Student: The target is the NIF system FeS cluster assembly NifU N-terminal domain-containing protein from Alphaproteobacteria.

Target sequence: MLDDIYNRRILELAADIPRLGRLDAPDASATAHSKLCGSTVTVDLSVKDGTVTDFAHEVKACALGQASSSLMARHVVGAKADELREVRDTVRRMLKENGPAPQGEWADLAVLEPVRDFKARHASTLLTFDAVVNALDQVAAKAQAAE

Starting minibinder sequence: NPPTPSQRRDAIAGFNQLVKVVKEKIEYYMKNPDIPKEDVKEYFSEVLVELKRFLKYLDDDHLKIYEKTKKEIEEFIKNYKN

The predicted pose of the binder on its target:
């Protein structure tokens, strides 16, 4: 498993990305991109009481970015904002700091663990997580302003 | 132990995807020549490590593709001016 990042699971996830497209009226939208890799992920979120209720995205990325986005899309609806921030931080530490893979609902993100050995690929792998957290921050800022 | 036929098929699929990535990134960097050579070299040095990990799974036809791809990367980096 640790000797390549384009294994069968990654290729399967990249070939079957749920929720491609855009939401009609999202609460927030965010784009993340990597200049080194030329990858871009745009996410739309709907949020109620700190929980993601709907999600759509556009993914222009290599198989790793596609697989990461596929995994996000399979778990994000029903997730709490703080949960998603923690998931992004855990994945970042898994790749950059030799941290453990996420557990529980997000345990299948462990398929991304081999990417830790390829620093130039970290940014592409993290795009969906960065975009989701950015969109959640926008929602939180709007909620603060309306109070 | 030698790879099973299933392991070889999975590895060949992953190898072919990585070769596709090489071709796409060469094209991307040709269109974006302001990206520093040091960053492009770092990206491809990691790709070369990844390609090498597939060698024990490759038949002769795919070994030829490996050598061609490695040469393409090396020539691209040599000619990259930024």
């Amino acid at each position: 498993m640790l000797d390549d990042i384009y294994n069968r699971r990654i290729l399967e996830l990249a070939a079957d990305i749920p929720r491609l497209g855009r939401l009609d009226a999202p609460d927030a939208s965010a784009t993340a991109h990597s200049k080194l890799c030329g990858s871009t992920v745009t996410v739309d979120l709907s949020v109620k009481d700190g929980t993601v209720t709907d999600f759509a995205h556009e993914v222009k990325a290599c198989a790793l970015g596609q697989a990461s986005s596929s995994l996000m899309a399979r778990h994000v609806v029903g997730a709490k904002a703080d949960e998603l921030r923690e998931v992004r931080d855990t994945v970042r530490r898994m790749l950059k700091e030799n941290g453990p893979a996420p557990q529980g609902e997000w345990a299948d993100l462990a398929v991304l663990e081999p990417v830790r050995d390829f620093k130039a690929r970290h940014a592409s792998t993290l795009l969906t997580f960065d975009a989701v957290v950015n969109a959640l921050d926008q929602v939180a800022a709007k909620a603060q302003a309306a109070e | 132990n030698p790879p099973t036929p299933s392991q070889r098929r999975d590895a060949i699929a992953g190898f072919n995807q990585l070769v596709k990535v090489v071709k796409e990134k060469i094209e991307y960097y040709m269109k974006n020549p302001d990206i520093p050579k040091e960053d492009v070299k770092e990206y491809f040095s990691e790709v070369l490590v990844e390609l090498k990990r597939f060698l024990k799974y490759l038949d002769d036809d795919h070994l030829k593709i490996y050598e061609k791809t490695k040469k393409e990367i090396e020539e691209f980096i040599k000619n990259y001016k930024n």

Tutor: All the structures and binding effects we discuss are computed predictions, not measurements.

Student: How does the binder variant Glu50→Val stack up against the starting design on binding?

Tutor: It is predicted to fall behind. Glu50, on the binder's second helix, lies against the target's Ile5 and Phe118 and forms a salt bridge with its Arg121. With valine, no reliable bound arrangement emerges. Perhaps this short side chain gives up the charge pair without reaching far enough to compensate. The starting design stays.

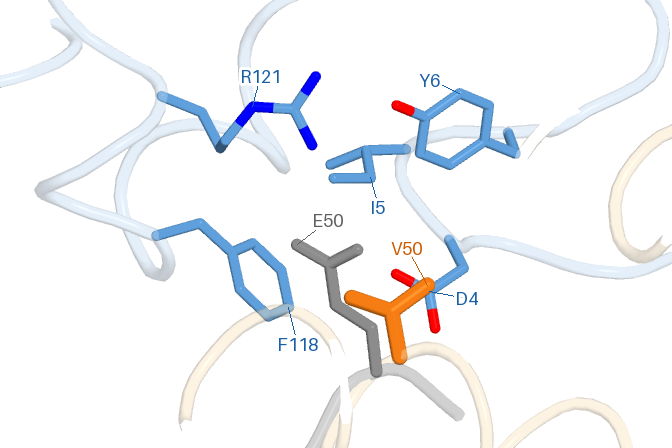
Glu50→Val, with the old side chain in gray, the new one in orange, and target residues including Ile5, Phe118 and Arg121 in blue. Only one of the repeated predictions is pictured each time, with dashes for its possible hydrogen bonds; the description keeps to bonds found in a majority of the models.

Student: Would Lys25→Tyr hurt how this binder sticks to the target?

Tutor: Yes, it's predicted to hurt. Lys25, on the first helix, rests against the target's Cys37 and hydrogen-bonds to its backbone. The tyrosine variant cannot be placed with confidence, so I can only infer that a rigid ring suits this target loop less well than a slender, flexible lysine.

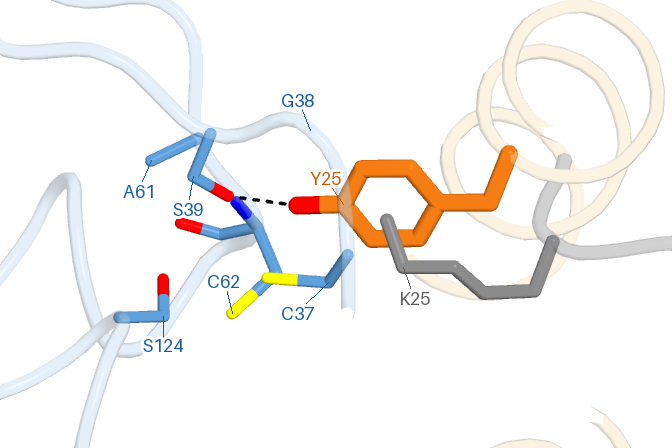
Lys25→Tyr, shown with target residues including Cys37, Gly38 and Cys62.

Student: How would you characterise the impact of Val47→Ser on the bound state?

Tutor: The modelled bound state is stabilised. Val47, on the second helix, only grazes the target's Arg121, whereas serine hydrogen-bonds to it. A small hydroxyl probably suits that charged group better than a hydrocarbon does.

The binder's other contacts with this arginine shift too: Tyr43 adds a backbone hydrogen bond, Glu46 gains a salt bridge, and Glu50 loses its own. Farther off, binder Tyr28 settles against target Lys35. This is now the best design so far, and Ser47 carries forward.

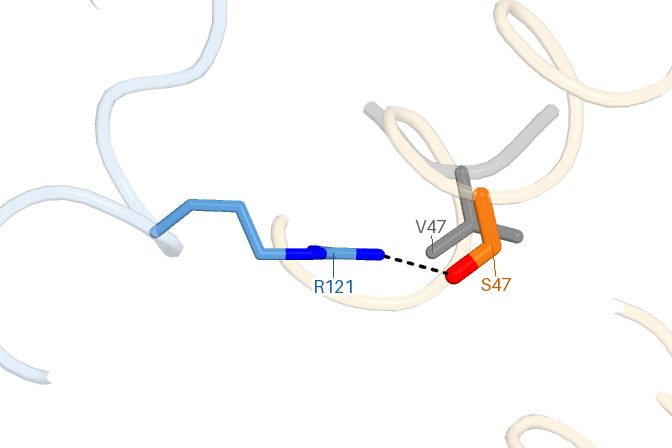
Val47→Ser beside the target's Arg121.

Student: In which direction does Ser6→Glu push binding?

Tutor: Nowhere much; predicted binding stays put. Ser6, on the first helix, hydrogen-bonds to the target's Arg8, and glutamate turns that into a salt bridge. Charged groups are costly to pull away from water, which may cancel the extra attraction. The binder keeps Ser6.

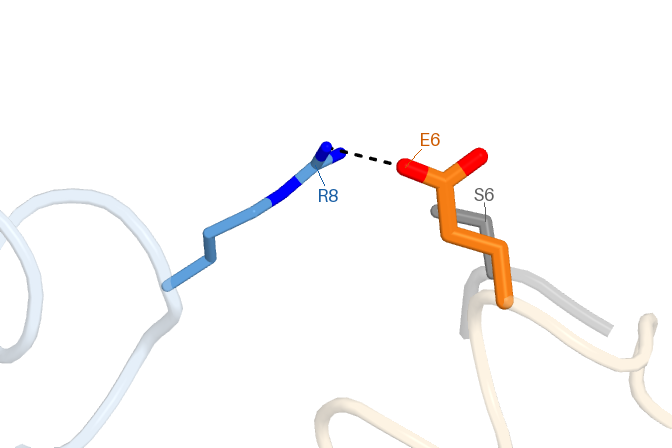
Ser6→Glu beside the target's Arg8.

Student: How does Glu50→Arg compare with the best design so far?

Tutor: It comes out behind on predicted binding. Glu50 now touches the target's Asp4, Ile5 and Phe118 and hydrogen-bonds to the Ile5 backbone, with its negative charge close to that of Asp4. Arginine forms a salt bridge with that aspartate and also reaches target Tyr6, but it loses the backbone bond and brings a positive charge near target Arg121.

Meanwhile, binder Arg53 gives up its own bridge to Asp4 and bonds to the backbone of target Asp3. With both charges nearby on the target, the reversal seems to exchange one repulsion for another.

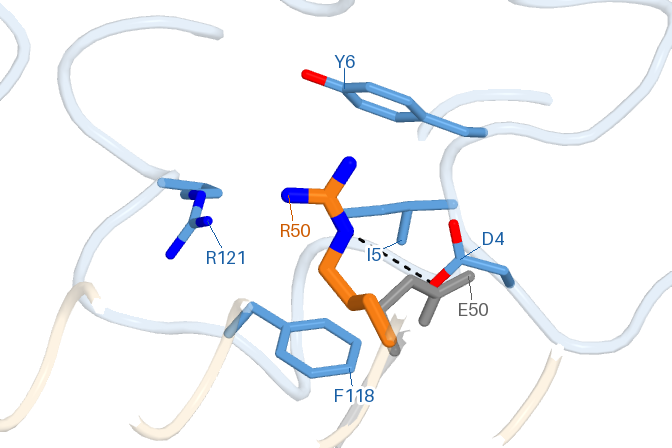
Glu50→Arg among the target's Asp4, Ile5, Tyr6, Phe118 and Arg121.

Student: Would Tyr29→Phe weaken the binder's hold?

Tutor: No, the prediction shows no real effect. Tyr29, on the first helix, leans on the target's Leu36 and hydrogen-bonds to its backbone. Phenylalanine keeps the packing but lacks the hydroxyl. New hydrogen bonds may compensate, from binder Lys25 to the backbone of target Leu36 and from binder Glu50 to that of target Tyr6. Tyr29 stays.

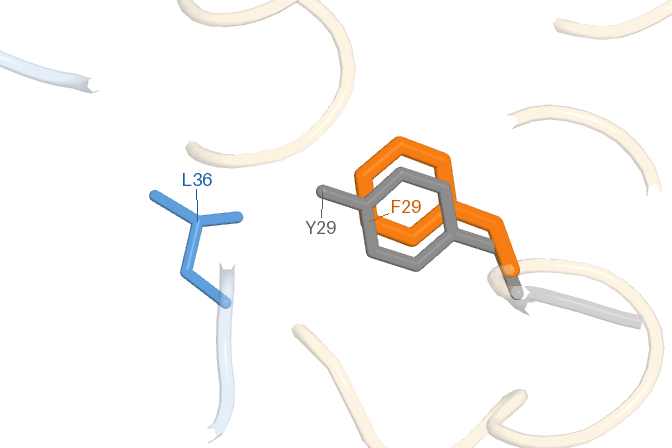
Tyr29→Phe next to the target's Leu36.

Student: What does Asp39→Thr do to the bound state?

Tutor: It is predicted to destabilise it severely. Asp39, on the second helix, just brushes the target's Leu36. Threonine makes fuller contact there, while binder Ile35 loses touch with target Lys35. A side chain that branches so near the backbone might disturb the helix and adjoining loop, but the contacts don't explain so large a loss.

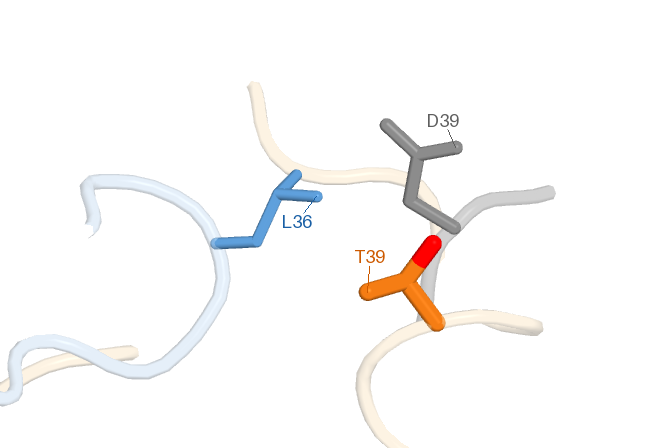
Asp39→Thr next to the target's Leu36.

Student: Which way does Glu46→Trp move binding?

Tutor: Sharply downward, by the prediction. Glu46, on the second helix, nestles against the target's Phe118, Lys119 and Ala120, hydrogen-bonds to the backbones of Lys119 and Ala120, and pairs with its Arg121. The tryptophan variant has no dependable bound structure. Its bulky, neutral ring probably cannot stand in for a carboxylate that both accepts backbone hydrogen bonds and balances a positive charge.

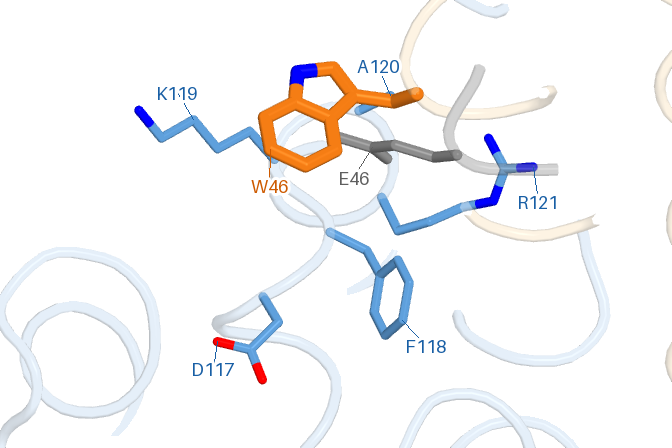
Glu46→Trp with the target segment from Asp117 to Arg121.

Student: Where does Asp34→Leu stand against the best design so far?

Tutor: Behind it on computed binding. Asp34, in the loop between the binder's helices, forms a salt bridge with the target's Lys35. Leucine finds no lasting contact. Binder Ile35 also slips off that lysine, and binder Arg53 loses its bridge to target Asp4. The negative charge seems to help tether this loop to the target.

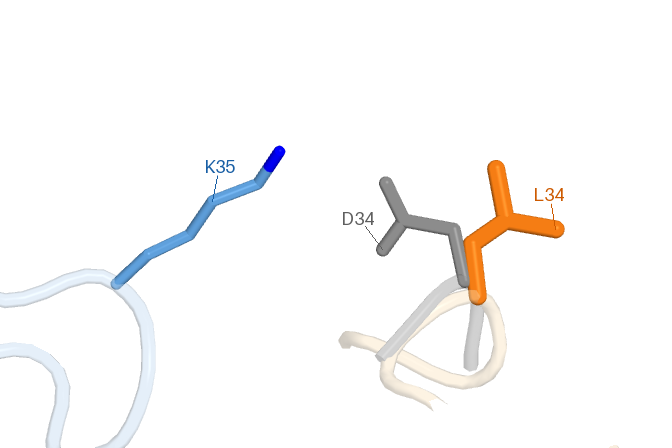
Asp34→Leu with the target's Lys35.

Student: Would Glu42→Asp hurt how the binder sticks?

Tutor: Yes, it's expected to. Glu42, on the second helix, only skims the target's Lys119 and Ala120, and the shorter aspartate makes no consistent contact. The charge is the same, so reach toward the lysine may matter, though such faint contacts are thin evidence.

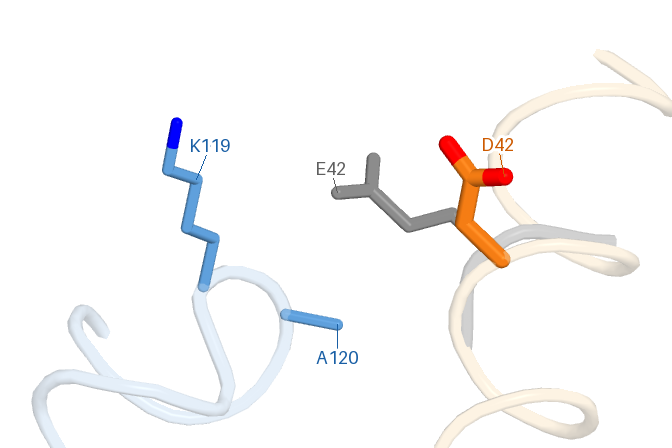
Glu42→Asp with the target's Lys119 and Ala120.

Student: How does Glu50→Ile affect the bound state?

Tutor: It is predicted to stabilise it. Isoleucine gives up glutamate's hydrogen bond to the backbone of target Ile5, but it removes the like charge beside target Asp4 and fits against the target's Ile5, Phe118 and Arg121. A nonpolar side chain plausibly suits this oily patch flanked by opposite charges. Ile50 joins Ser47 in the best design so far.

Student: Valine is nonpolar too. Why the difference?

Tutor: Isoleucine is a carbon longer and may fill the space better. The setting also differs: valine replaces a glutamate that bridges to target Arg121, while isoleucine replaces one that has already lost that bridge. These variants can't separate the two explanations.

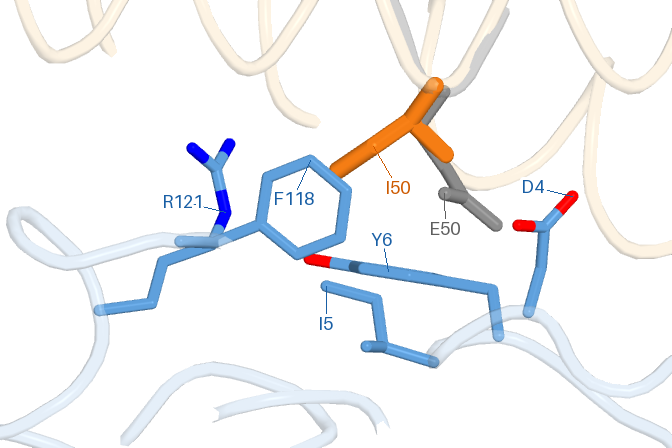
Glu50→Ile among the target's Asp4, Ile5, Tyr6, Phe118 and Arg121.

Student: In which direction does Ser47→Trp push binding?

Tutor: Steeply downward in the prediction. Tryptophan presses against the target's Tyr6 and Arg121 but loses serine's hydrogen bond to the arginine. Packing also disappears between binder Asp10 and target Arg8, binder Lys25 and target Cys37, and binder Phe54 and target Asp4. Such scattered losses suggest that the large ring props the surfaces apart.

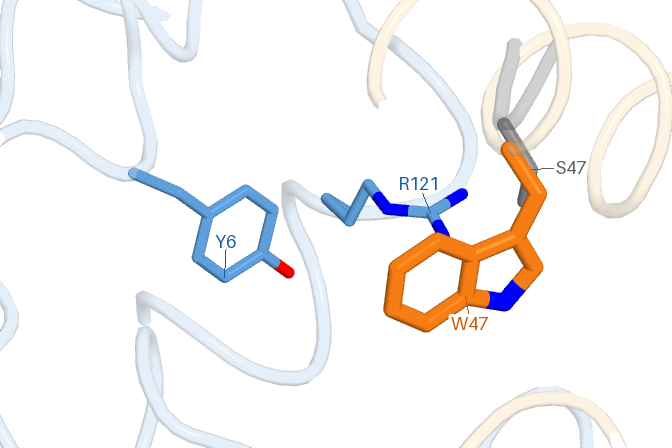
Ser47→Trp with the target's Tyr6 and Arg121.

Student: How does Tyr57→Ile stack up against the best design so far?

Tutor: Roughly level on predicted binding. Tyr57, on the second helix, touches the target's Leu2. Isoleucine touches the neighbouring Met1 instead, and binder Phe54 comes away from target Asp4. One hydrophobic contact at the target's N-terminus appears about as useful as another. Tyr57 stays.

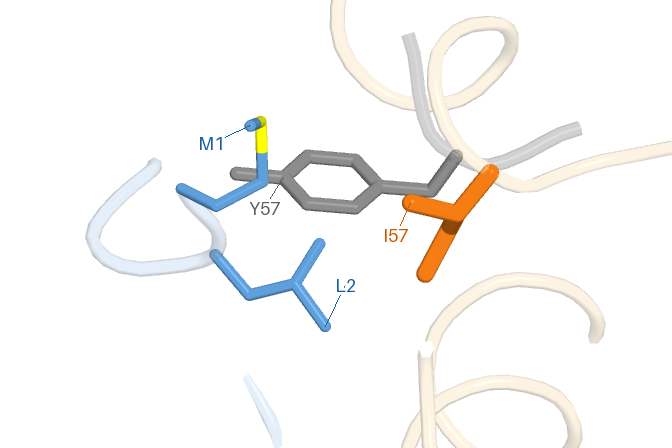
Tyr57→Ile with the target's Met1 and Leu2.

Student: Would Arg53→Lys loosen the binder's grip?

Tutor: No, little effect is predicted. Arg53, on the second helix, lies against the target's Asp4 and forms a salt bridge with it. Lysine makes only glancing contact with the target's Leu2, Asp4 and Phe118, and binder Phe54 again leaves that aspartate. The bridge seems dispensable, at least while a positive charge remains nearby. Arg53 is kept.

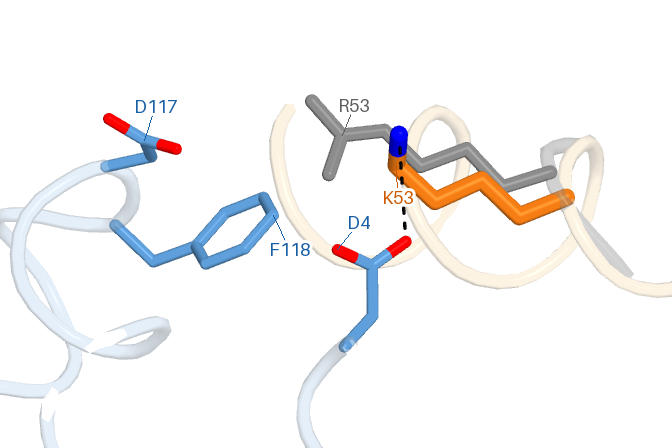
Arg53→Lys with the target's Asp4, Asp117 and Phe118.

Student: How would you describe the effect of Asp39→Asn on the bound state?

Tutor: Its computed stability is essentially unaltered. Asparagine brushes the target's Leu36 as lightly as aspartate does, though binder Ile50 loses contact with target Arg121 and binder Phe54 with target Asp4. Asparagine is neutral but shaped like aspartate, so the contrast with threonine suggests that shape matters more than charge here. Asp39 remains.

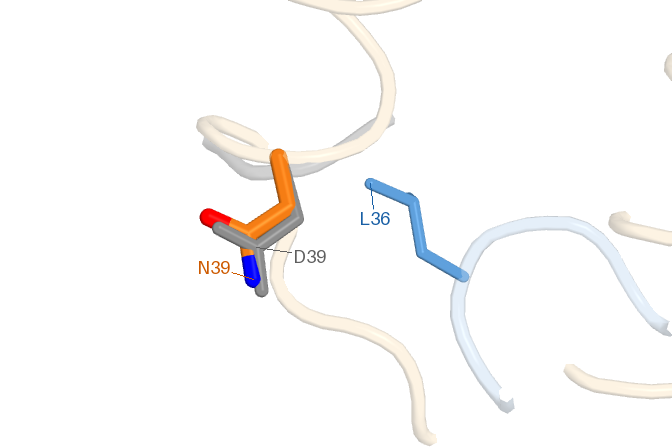
Asp39→Asn next to the target's Leu36.

Student: Which way does Phe54→Tyr shift binding?

Tutor: Downward, according to the prediction. Phe54, on the second helix, sits against the target's Leu2, Asp4 and Tyr6. Tyrosine adds a hydrogen bond to the backbone of target Tyr6 and keeps the packing except at Asp4. The new bond may not repay the cost of stripping water from the hydroxyl and making room for it.

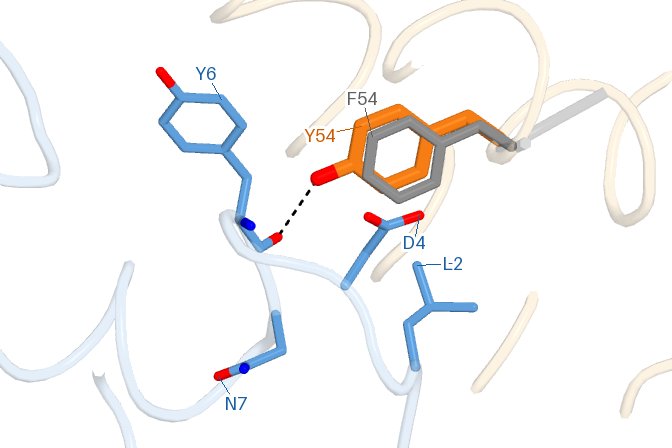
Phe54→Tyr with the target's Leu2, Asp4, Tyr6 and Asn7.

Student: How does Glu46→Tyr fare against the best design so far?

Tutor: It is predicted to fall far behind. Tyrosine removes the carboxylate that holds the backbones of target Lys119 and Ala120 and pairs with target Arg121, and no trustworthy bound arrangement results. As with tryptophan, the cause could be lost polar contacts, added bulk or both.

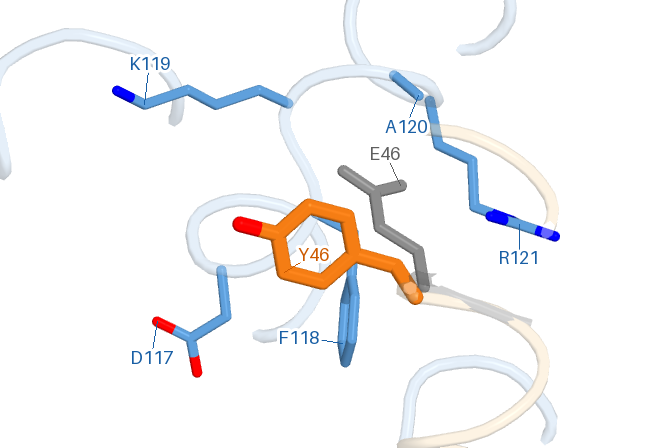
Glu46→Tyr laid onto the earlier design's pose, with the target segment from Asp117 to Arg121.

Student: Would Val21→Glu hurt how this binder sticks to the target?

Tutor: No, it's predicted to help a great deal. Val21, on the first helix, has no persistent contact with the target. Glutamate reaches across to the target's Tyr6 and Cys62, hydrogen-bonding to that tyrosine and to the backbone of target Ala63. Its length and carboxylate probably let it satisfy hydrogen-bond donors that valine cannot use.

Elsewhere, binder Gln17 gains packing against target Ala63, and binder Asp39 against target Leu36. Binder Lys25 and Tyr43 lose theirs against target Cys37, as does binder Tyr29 against target Leu36. Glu21 carries forward into the best design so far.

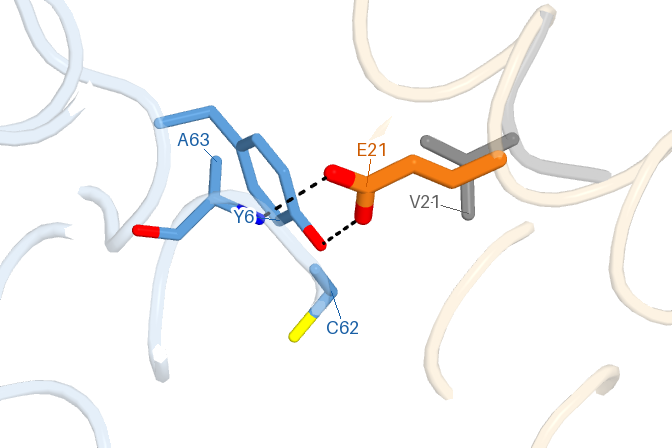
Val21→Glu with the target's Tyr6, Cys62 and Ala63.

Student: What impact does Ile50→Tyr have on the bound state?

Tutor: The modelled bound state is destabilised. Ile50 now rests on the target's Ile5, Tyr6 and Phe118. Tyrosine keeps those contacts, touches target Asp4 and hydrogen-bonds to the backbones of Asp4 and Ile5. The binder's Lys25, Tyr29 and Tyr43 regain the packing just mentioned, while its Asp39 loses hold of target Leu36. The contacts alone don't explain the decline, though the larger ring may alter how the binder seats. Ile50 stays.

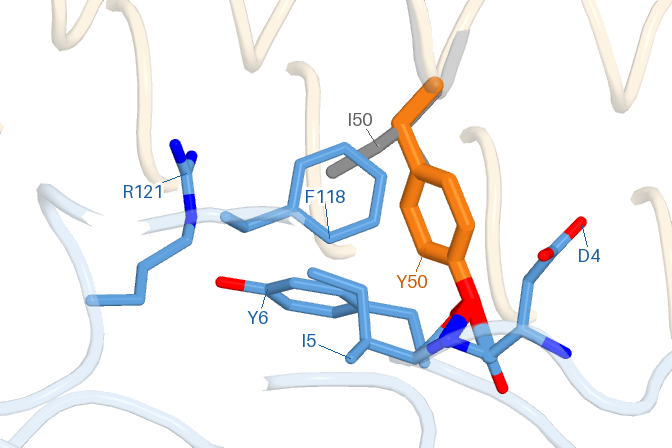
Ile50→Tyr among the target's Asp4, Ile5, Tyr6, Phe118 and Arg121.

Student: Which design ranks best overall?

Tutor: The one with Val21→Glu + Val47→Ser + Glu50→Ile. It is predicted to bind far better than the start, and its interface is modelled with confidence.

Its sequence is: NPPTPSQRRDAIAGFNQLVKEVKEKIEYYMKNPDIPKEDVKEYFSESLVILKRFLKYLDDDHLKIYEKTKKEIEEFIKNYKN

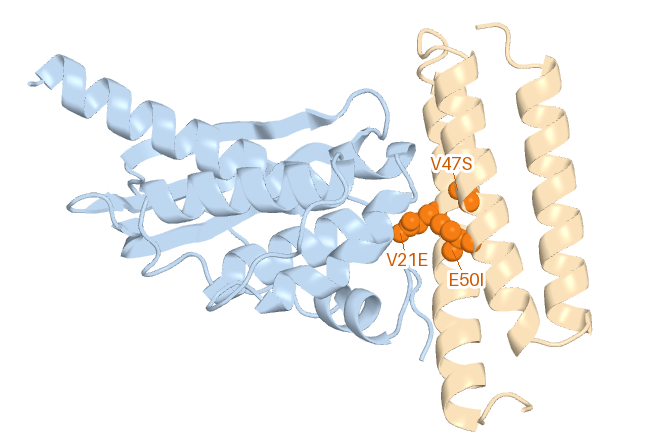
The whole final complex, with the target in pale blue, the binder in pale orange and the side chains that differ from the start as orange spheres.

Student: So what does this target want from a binder?

Tutor: The predictions favor glutamates that reach the target's backbone: binder Glu21 at the target's Ala63 and nearby Tyr6, and binder Glu46 at its Lys119 and Ala120, with a salt bridge to its Arg121. That arginine also seems to prefer a small hydrogen-bonding partner at binder position 47.

Along the target's N-terminal stretch, they favor nonpolar side chains, the binder's Ile50 and Phe54. At the target loop from Lys35 to Cys37, they favor keeping the binder's Lys25 and Asp34, with aspartate or asparagine at 39. Binder position 42 does better with glutamate's length, while 6, 29, 53 and 57 tolerate the changes tried.

In the binder, the predictions argue against large rings at 25, 46 and 47, leucine at 34, threonine at 39, and a charged residue at 50 once Ser47 is present. They also disfavor tyrosine at 50 or 54, where the plain hydrocarbon side chain ranks higher even though tyrosine adds hydrogen bonding.